Side-chain swaps in a minibinder designed against a cupin

The target is a cupin from the Terrabacteria group.

Target sequence: MASAEHKDFNKPDEVRTFEKGKLELVNIGGGVVGRLTLEPGWRWSQHVKPVAGTEWCEAPHFQYHASGRIHVVMADGAEMEVGPGDVTALPSGHDAWVVGNEPVVLIDWQGASNYARG

Starting minibinder sequence: SNLTPQQRRVYAANIRDARRLMAEFGAPERAQRRVVRRMRRAGARGDYRRFLRISSDAQRAARNQ

In silico complex, binder last:
């Protein structure tokens, strides 16, 4: 009964833009998948916080990192640096920045029932 | 006027991209202008959450028409 679906991030259903980056979203399989592209020099607390207005990024993340490197600091003090091939699960409450001169591209599996556990 | 230039640039960029995408999906120009006015009003208040909701709803609606 279920039909096969496909989407193309180059023809996204929605785009959100911030300084030094963008988020391209597709609606597929009853969920939302994003492609986040971040330029060198990007930092959430510098380029997103001014409009978001929160101390930390509150969005939980389930992500696959395709290229570039990004450093993450959690509100509780934990830190990690992630690069191509890594998969991450980040709870709410973090800051992050692009490391080095290569742009970061990652895939964000949002809001889907099977992966989001309270 | 409590918005910083950085904040205004972010709102302006999102409005341009939302309009461009609505046009790409075939939304009538009158509908595009209506959405832009609503986004500008929310952005002028610094109401980022409402701004994004208006934008998201409009882009998705145009895609699905």
């Amino acid at each position: 009964m279920a039909s096969a679906e496909h989407k193309d991030f180059n023809k996204p259903d929605e785009v959100r833009t911030f300084e030094k980056g963008k988020l391209e979203l597709v609606n597929i399989g009853g969920g939302v998948v994003g492609r986040l592209t971040l330029e060198p020099g990007w930092r959430w607390s510098q380029h997103v916080k001014p409009v978001a207005g929160t101390e930390w990024c509150e969005a939980p993340h389930f992500q696959y990192h395709a290229s570039g490197r990004i450093h993450v600091v959690m509100a509780d003090g934990a830190e990690m640096e992630v690069g191509p091939g890594d998969v991450t699960a980040l709870p709410s409450g973090h800051d992050a920045w692009v490391v080095g001169n290569e742009p970061v591209v990652l895939i964000d599996w949002q809001g889907a029932s099977n992966y989001a556990r309270g | 006027s409590n918005l910083t230039p950085q904040q205004r640039r972010v709102y302006a960029a999102n409005i341009r991209d939302a309009r461009r995408l609505m046009a790409e999906f075939g939304a009538p120009e009158r509908a595009q202008r209506r959405v832009v006015r609503r986004m500008r009003r929310a952005g002028a208040r610094g109401d980022y959450r409402r701004f994004l909701r208006i934008s998201s709803d409009a882009q998705r609606a145009a895609r699905n028409q």

Every structure and every effect on binding described here comes from computation rather than experiment.

The starting design serves as the reference for the first variant, which changes binder phenylalanine 25 to methionine. Phe25, in helix 1, only grazes target Pro12 and Asp13. Relative to the reference, the swap is predicted to be neutral for binding and is not kept. Met25 rests against target Asp13, and binder Arg63 gains hydrogen bonds to the backbone of target Lys11 and Pro12. A flexible nonpolar chain apparently serves about as well as the ring.

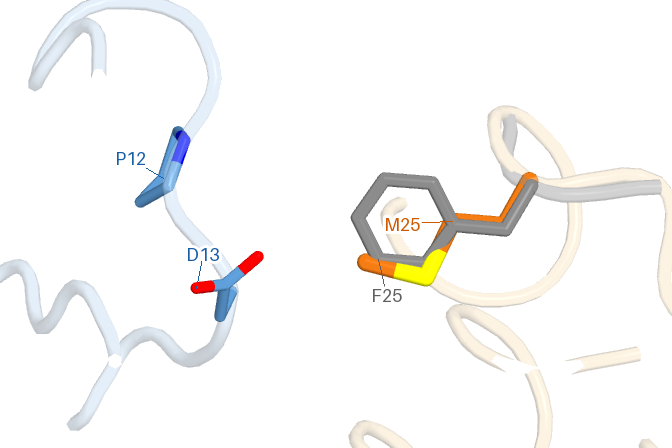
Phenylalanine 25 to methionine beside target Pro12 and Asp13, with the old side chain in gray, the new one in orange and target residues in blue. The close-ups each come from a single predicted structure, whose polar contacts are dashed; some don't hold up in repeat predictions, and the text doesn't count them.

The next variant changes tyrosine 48 to methionine in binder helix 3, where Tyr48 lies against target Val51 and Ala52. Introduced into this binder, the swap is a large setback for predicted binding and is discarded. Met48 reaches target Val51 but no longer Ala52. The broad, rigid ring probably covers this small hydrophobic patch in a way that a narrow chain cannot.

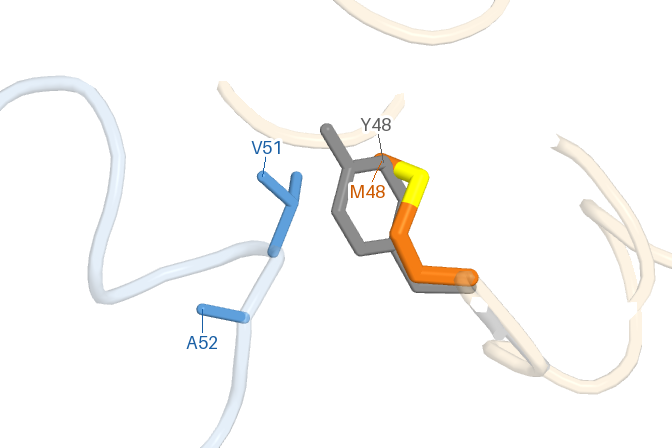
Tyrosine 48 to methionine, with target Val51 and Ala52.

Also in binder helix 3, serine 56 to tryptophan replaces a small residue that hydrogen-bonds to target Glu14. For this variant, the modelled interface binds far worse, and Ser56 stays. No reliable bound arrangement emerges, so contacts cannot be assigned to Trp56. Plausibly, the swap both removes a useful hydroxyl and forces a bulky ring into a space too small for it.

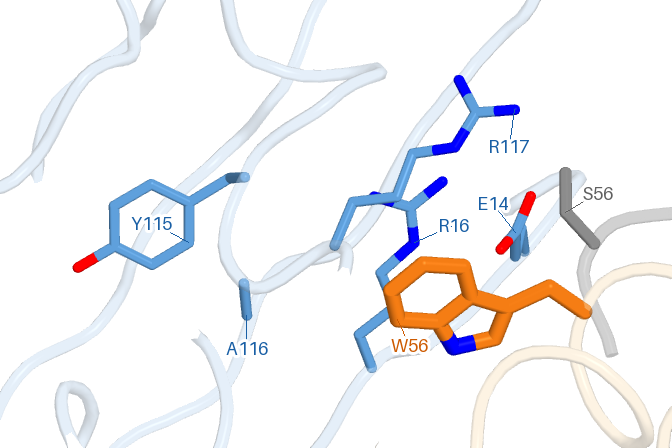
Serine 56 to tryptophan, with target Glu14, Arg16, Tyr115, Ala116 and Arg117.

Glutamine 6 to leucine alters the beginning of binder helix 1. Gln6 touches target Glu19 and Pro50 and hydrogen-bonds to Glu19 and the backbone of Gln46. The computed effect on binding is neutral, leaving the reference unchanged. Leu6 keeps the packing without the hydrogen bonds. Elsewhere, among other shifts, binder Ser56 gains a hydrogen bond to target Arg16, while binder Arg60 loses its salt bridge to target Glu14. The bonds made by Gln6 may be worth little more than bonds to water.

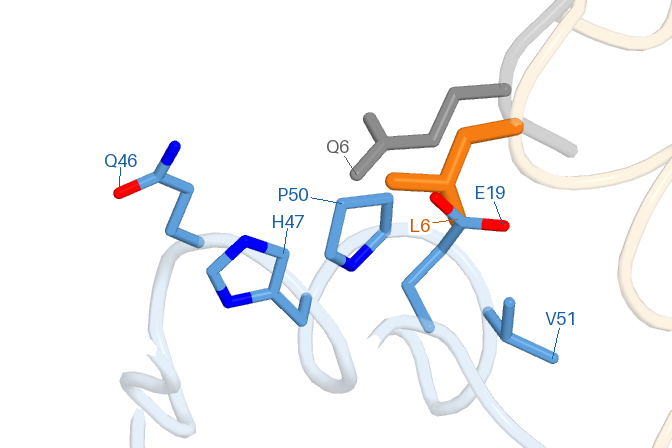
Glutamine 6 to leucine, with target Glu19, Gln46, His47, Pro50 and Val51.

One helical turn along, the swap is binder valine 10 to phenylalanine. Val10 contacts only target Val51. Following this swap, predicted binding is enhanced, and the variant becomes the reference. Phe10 retains target Val51 and extends to Thr17 and Phe18. Binder Tyr48 now meets target Phe18 as well, binder Phe25 settles on target Asp13, and binder Arg49 pairs with target Glu58. Binder Gln7 and Tyr11 draw away from target Pro50 and Val51, respectively. The larger ring likely helps by bridging nonpolar surfaces on the target's strand and helix.

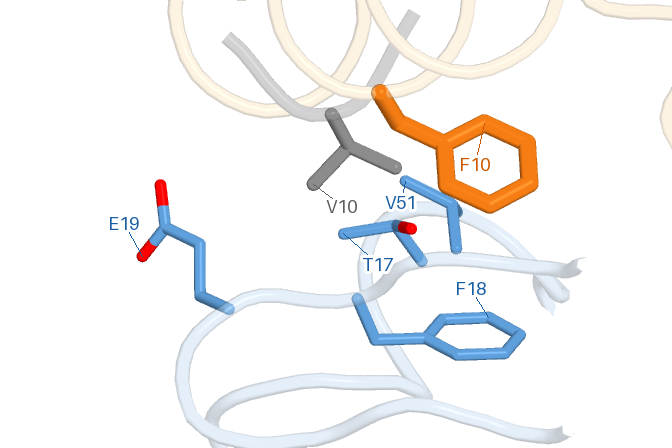
Valine 10 to phenylalanine, with target Thr17, Phe18, Glu19 and Val51.

With Phe10 in place, a variant changes aspartate 17 to tyrosine in binder helix 1. Asp17 accepts a hydrogen bond from target Thr17. The swap is expected to yield a binder equivalent to the reference and is not adopted. Tyr17 lies across target Val15 and Thr17 without that bond, suggesting that added packing roughly repays the lost polar interaction.

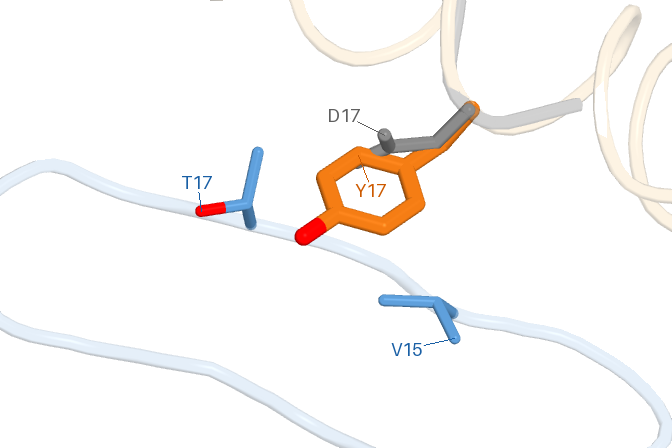
Aspartate 17 to tyrosine, with target Val15 and Thr17.

Leucine 52 to methionine affects a residue of binder helix 3 that leans on target Arg16. The prediction is that this swap is neutral for binding, so the reference stands. Met52 meets the same arginine. Binder Gln7 and Gln59 gain hydrogen bonds to the target backbone, while binder Gln6, Phe10 and Tyr48 each lose some packing. Being nonpolar and similar in size, leucine and methionine probably offer the arginine comparable surfaces.

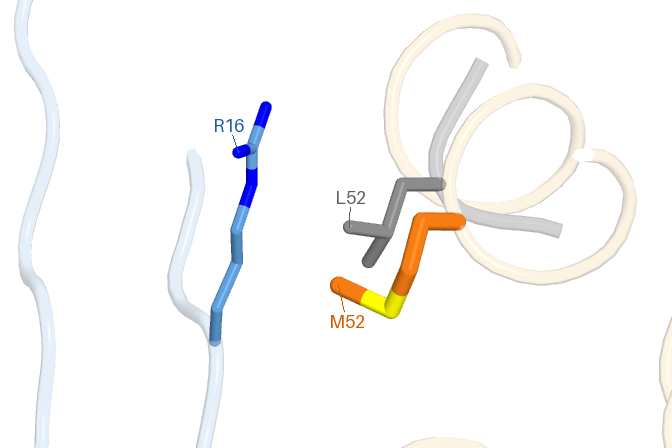
Leucine 52 to methionine, with target Arg16.

Farther along binder helix 3, the swap is glutamine 59 to methionine. In the reference, Gln59 sits against target Glu14. Introduced here, methionine is a predicted improvement for binding, and it joins Phe10 in the new reference. Met59 also sits against target Glu14, so the contacts alone do not explain the gain. One possibility is that methionine covers the carbon portion of the glutamate without the cost of stripping water from an amide.

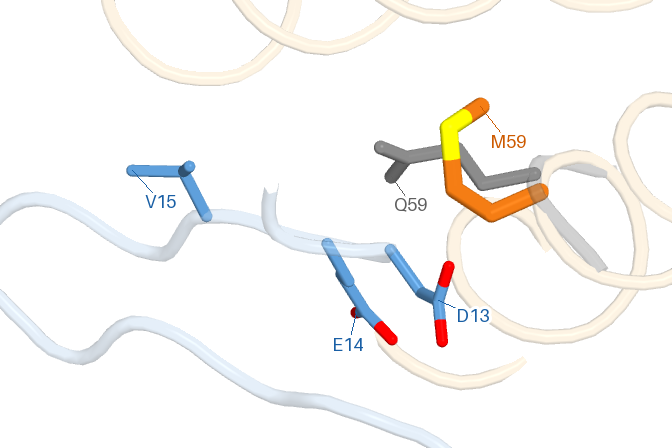
Glutamine 59 to methionine, with target Asp13, Glu14 and Val15.

Tyrosine 11 to isoleucine changes a residue of binder helix 1 that now only brushes target Val51. This variant is computed to bind worse, and Tyr11 is retained. Ile11 makes no consistent contact with the target. Binder Gln6, Gln7 and Ala13 gain contacts, but binder Phe10 loses target Thr17, and binder Tyr48 loses target Phe18 and Ala52. Tyr11 may therefore act indirectly, helping to position the aromatic residues that do meet the target.

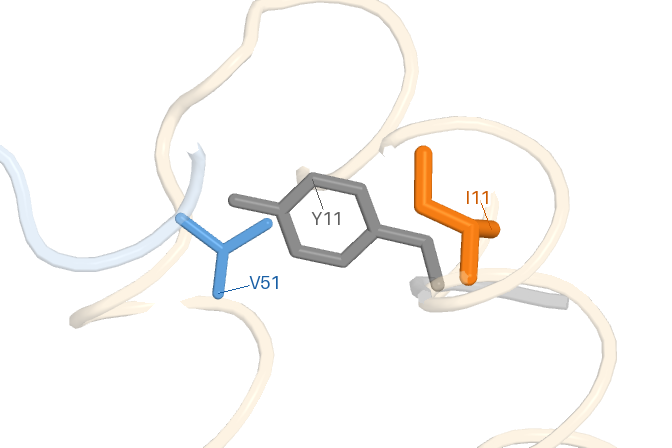
Tyrosine 11 to isoleucine, with target Val51.

In the middle of binder helix 1, asparagine 14 to glutamate replaces a side chain that hydrogen-bonds to the backbone of target Thr17. The predicted effect is strongly unfavorable for binding, and the swap is rejected. The variant cannot be placed on the target with confidence, leaving its contacts unknown. An amide can both donate and accept hydrogen bonds along a strand, whereas glutamate only accepts them. Its extra length and charge may also suit this acidic stretch of the target poorly.

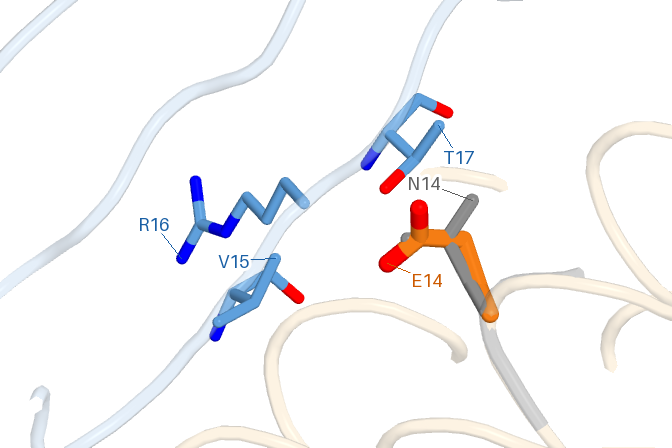
Asparagine 14 to glutamate, superimposed on the pose of the reference, with target Val15, Arg16 and Thr17.

Another variant changes binder phenylalanine 25 to histidine. In the current reference, Phe25 rests on target Asp13. After the swap, modelled binding is reduced, so Phe25 remains. His25 touches the same aspartate, and the contacts give no clear cause. Since methionine was tolerated in the starting design, nonpolar character may matter more here than a ring does.

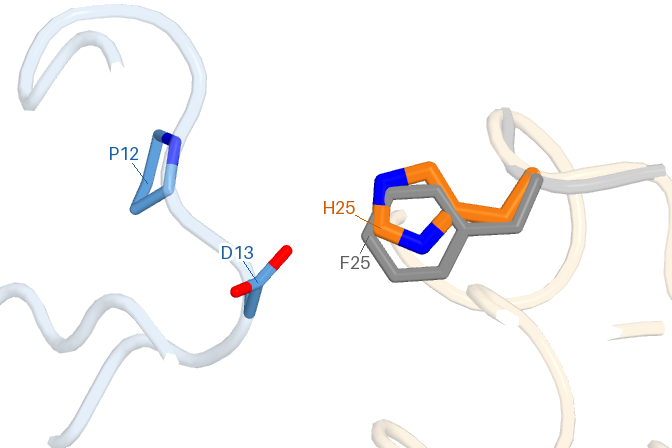
Phenylalanine 25 to histidine, with target Pro12 and Asp13.

Glutamine 6 to methionine revisits the binder residue that lies against target Glu19 and Pro50 and hydrogen-bonds to the backbone of target Gln46. Applied to the reference, the swap yields a binder of equivalent predicted strength and is not carried forward. Met6 contacts target Glu19, His47 and Pro50, and binder Gln7 gains a hydrogen bond to the Pro50 backbone. As with leucine, the amide appears dispensable.

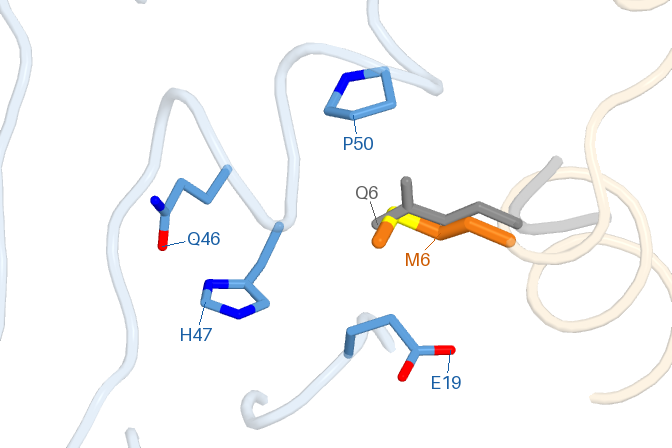
Glutamine 6 to methionine, with target Glu19, Gln46, His47 and Pro50.

Binder leucine 52 to histidine puts a small ring where Leu52 meets target Arg16. Relative to the reference, this is predicted to be detrimental to binding, and the variant is set aside. His52 still touches the arginine, but binder Tyr48 loses contact with target Phe18. The polar imidazole is probably costlier to bury against the arginine than leucine or methionine.

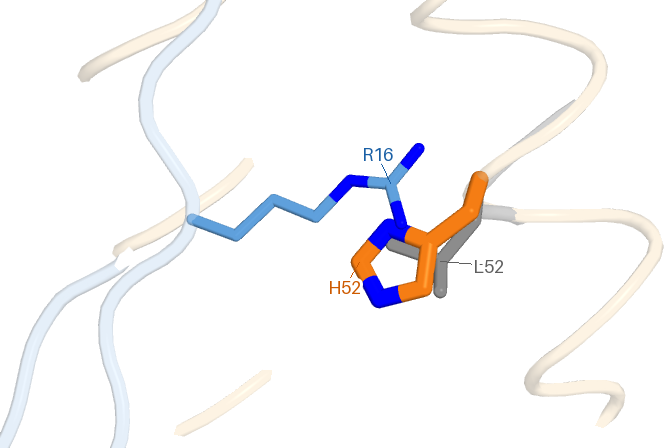
Leucine 52 to histidine, with target Arg16.

At the same binder position, leucine 52 to tryptophan puts a fused ring system where Leu52 contacts target Arg16. In this binder, the swap is an improvement for computed binding, and the reference now carries Phe10, Trp52 and Met59. Trp52 keeps the same partner, while packing against target Thr17 passes from binder Phe10 to binder Asn14. The broad, electron-rich indole may cover more of the arginine and attract its positive charge, although the contact alone does not establish such a cation–pi interaction.

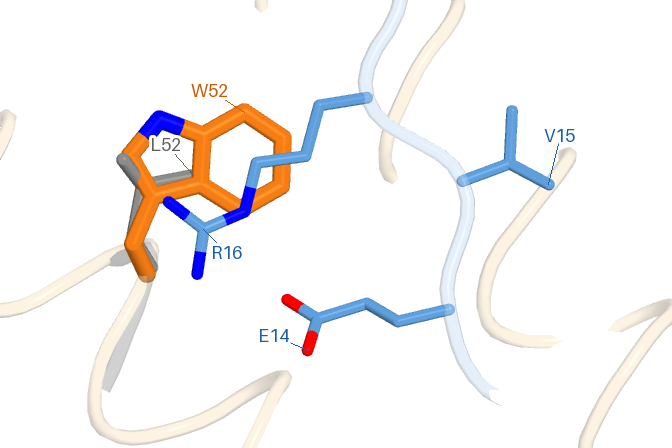
Leucine 52 to tryptophan, with target Glu14, Val15 and Arg16.

From this reference, tryptophan 52 to phenylalanine exchanges the binder's indole, which lies on target Arg16, for a single ring. The resulting interface is predicted to bind worse, and Trp52 is kept. Phe52 still meets the arginine, and packing against target Thr17 reverts from binder Asn14 to Phe10. Together with the histidine result, this suggests that aromaticity is not enough and that the size of the indole face matters.

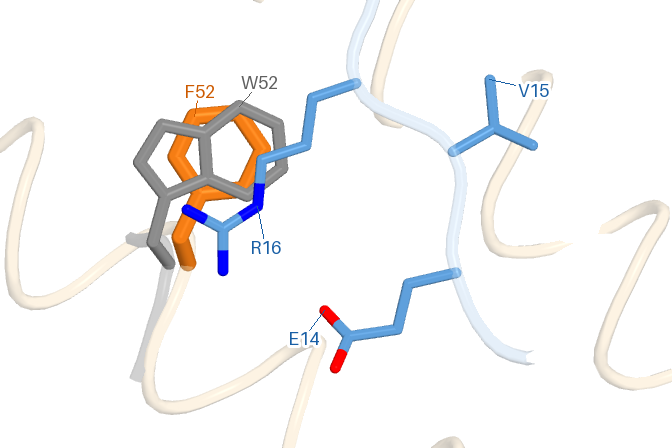
Tryptophan 52 to phenylalanine, with target Glu14, Val15 and Arg16.

Back in binder helix 1, the swap is phenylalanine 10 to glutamate. Phe10 nestles against target Phe18 and Val51. The modelled effect on binding is highly unfavorable, and the reference is unchanged. Glu10 touches target Phe18 and hydrogen-bonds to the backbone of target Glu19, but it loses Val51 and brings its negative charge close to that of Glu19. Binder Arg9 also loses its salt bridge to target Glu19, binder Asp17 its bond to target Thr17, and binder Gln6 its contact with target Pro50. Repulsion and lost hydrophobic cover probably act together.

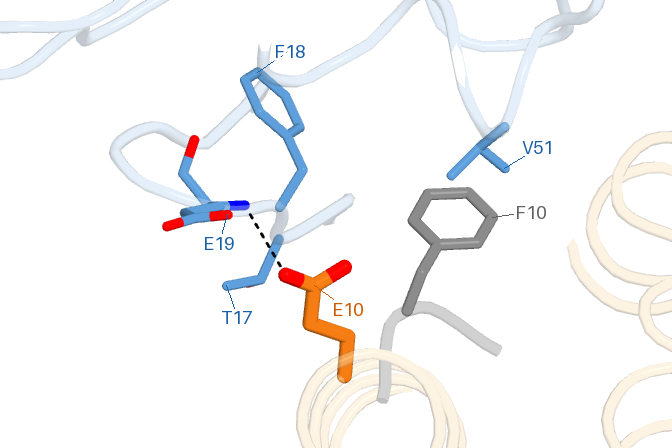
Phenylalanine 10 to glutamate, with target Thr17, Phe18, Glu19 and Val51.

Glutamine 6 to glutamate changes the charge of a binder residue while preserving its shape. In this reference, Gln6 contacts target Glu19 and Pro50 and hydrogen-bonds to Glu19 and the Gln46 backbone. Following the swap, predicted binding is essentially unaltered, and Gln6 stays. Glu6 touches only target Pro50, while binder Ser55 gains a hydrogen bond to target Glu14. Near the end of the helix, the carboxylate may have room to avoid target Glu19 and remain in water.

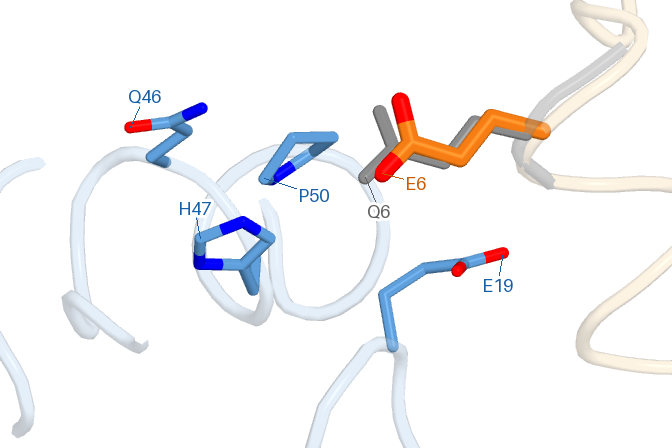
Glutamine 6 to glutamate, with target Glu19, Gln46, His47 and Pro50.

Glutamine 6 to arginine places the opposite charge where binder Gln6 engages target Glu19, Gln46 and Pro50. The swap yields a binder expected to match the reference and is not adopted. Arg6 forms a salt bridge with target Glu19 and preserves the Gln46 and Pro50 contacts. Binder Ser55, Met59 and Arg60 gain contacts with target Glu14, Asp13 and Asn27, respectively. Binder Arg9, however, loses its own bridge to Glu19, so one ion pair seems merely to replace another.

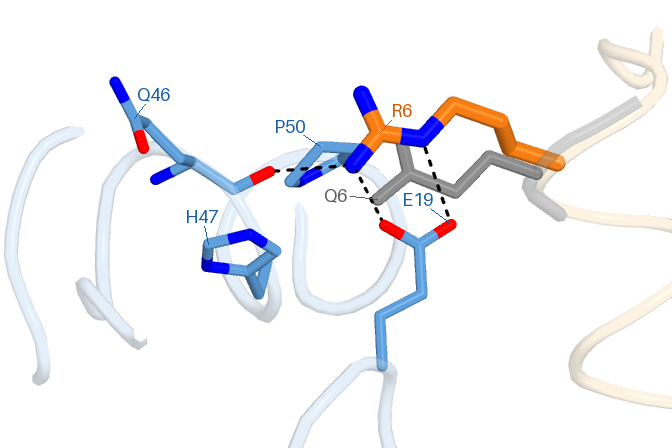
Glutamine 6 to arginine, with target Glu19, Gln46, His47 and Pro50.

The best design overall combines valine 10 to phenylalanine, leucine 52 to tryptophan and glutamine 59 to methionine. It is predicted to bind far better than the starting design, and its interface is modelled with confidence.

Final sequence: SNLTPQQRRFYAANIRDARRLMAEFGAPERAQRRVVRRMRRAGARGDYRRFWRISSDAMRAARNQ

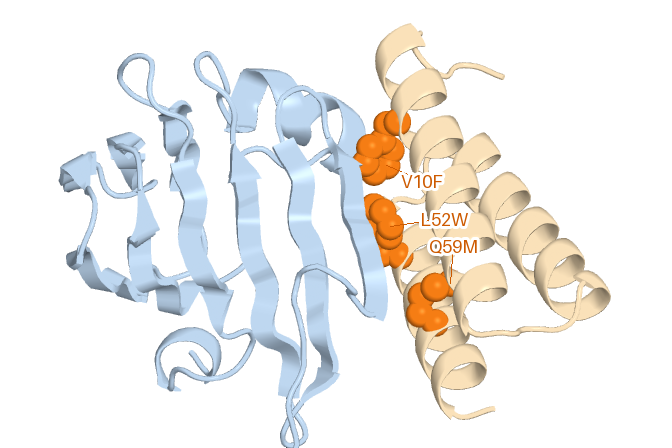
The whole final complex, with the target in pale blue, the binder in pale orange and the side chains that differ from the start as orange spheres.

Against this target, the predictions favor generous nonpolar cover alongside small, well-placed polar groups. Aromatic residues at binder positions 10 and 48 suit the patch formed by target Phe18, Val51 and Ala52, with binder Tyr11 possibly supporting them. Tryptophan is the preferred residue of those tried at binder position 52, over target Arg16. Methionine is favored at binder position 59, against target Glu14, and a nonpolar side chain at position 25, beside target Asp13.

The predictions also favor keeping binder Asn14 on the backbone of target Thr17 and binder Ser56 next to target Glu14 and Arg16, although each is compared with only one replacement. Binder Arg9 and Arg63 form modelled salt bridges with target Glu19 and Asp13, but their importance is not tested directly. Binder position 6 tolerates nonpolar and charged residues without predicted gain, and position 17 accepts aspartate or tyrosine. The binder changes most strongly disfavored are glutamate at position 10 or 14, tryptophan at 56 and methionine at 48. Less severely, the predictions argue against histidine at 25 or 52, isoleucine at 11, and trimming Trp52 to phenylalanine.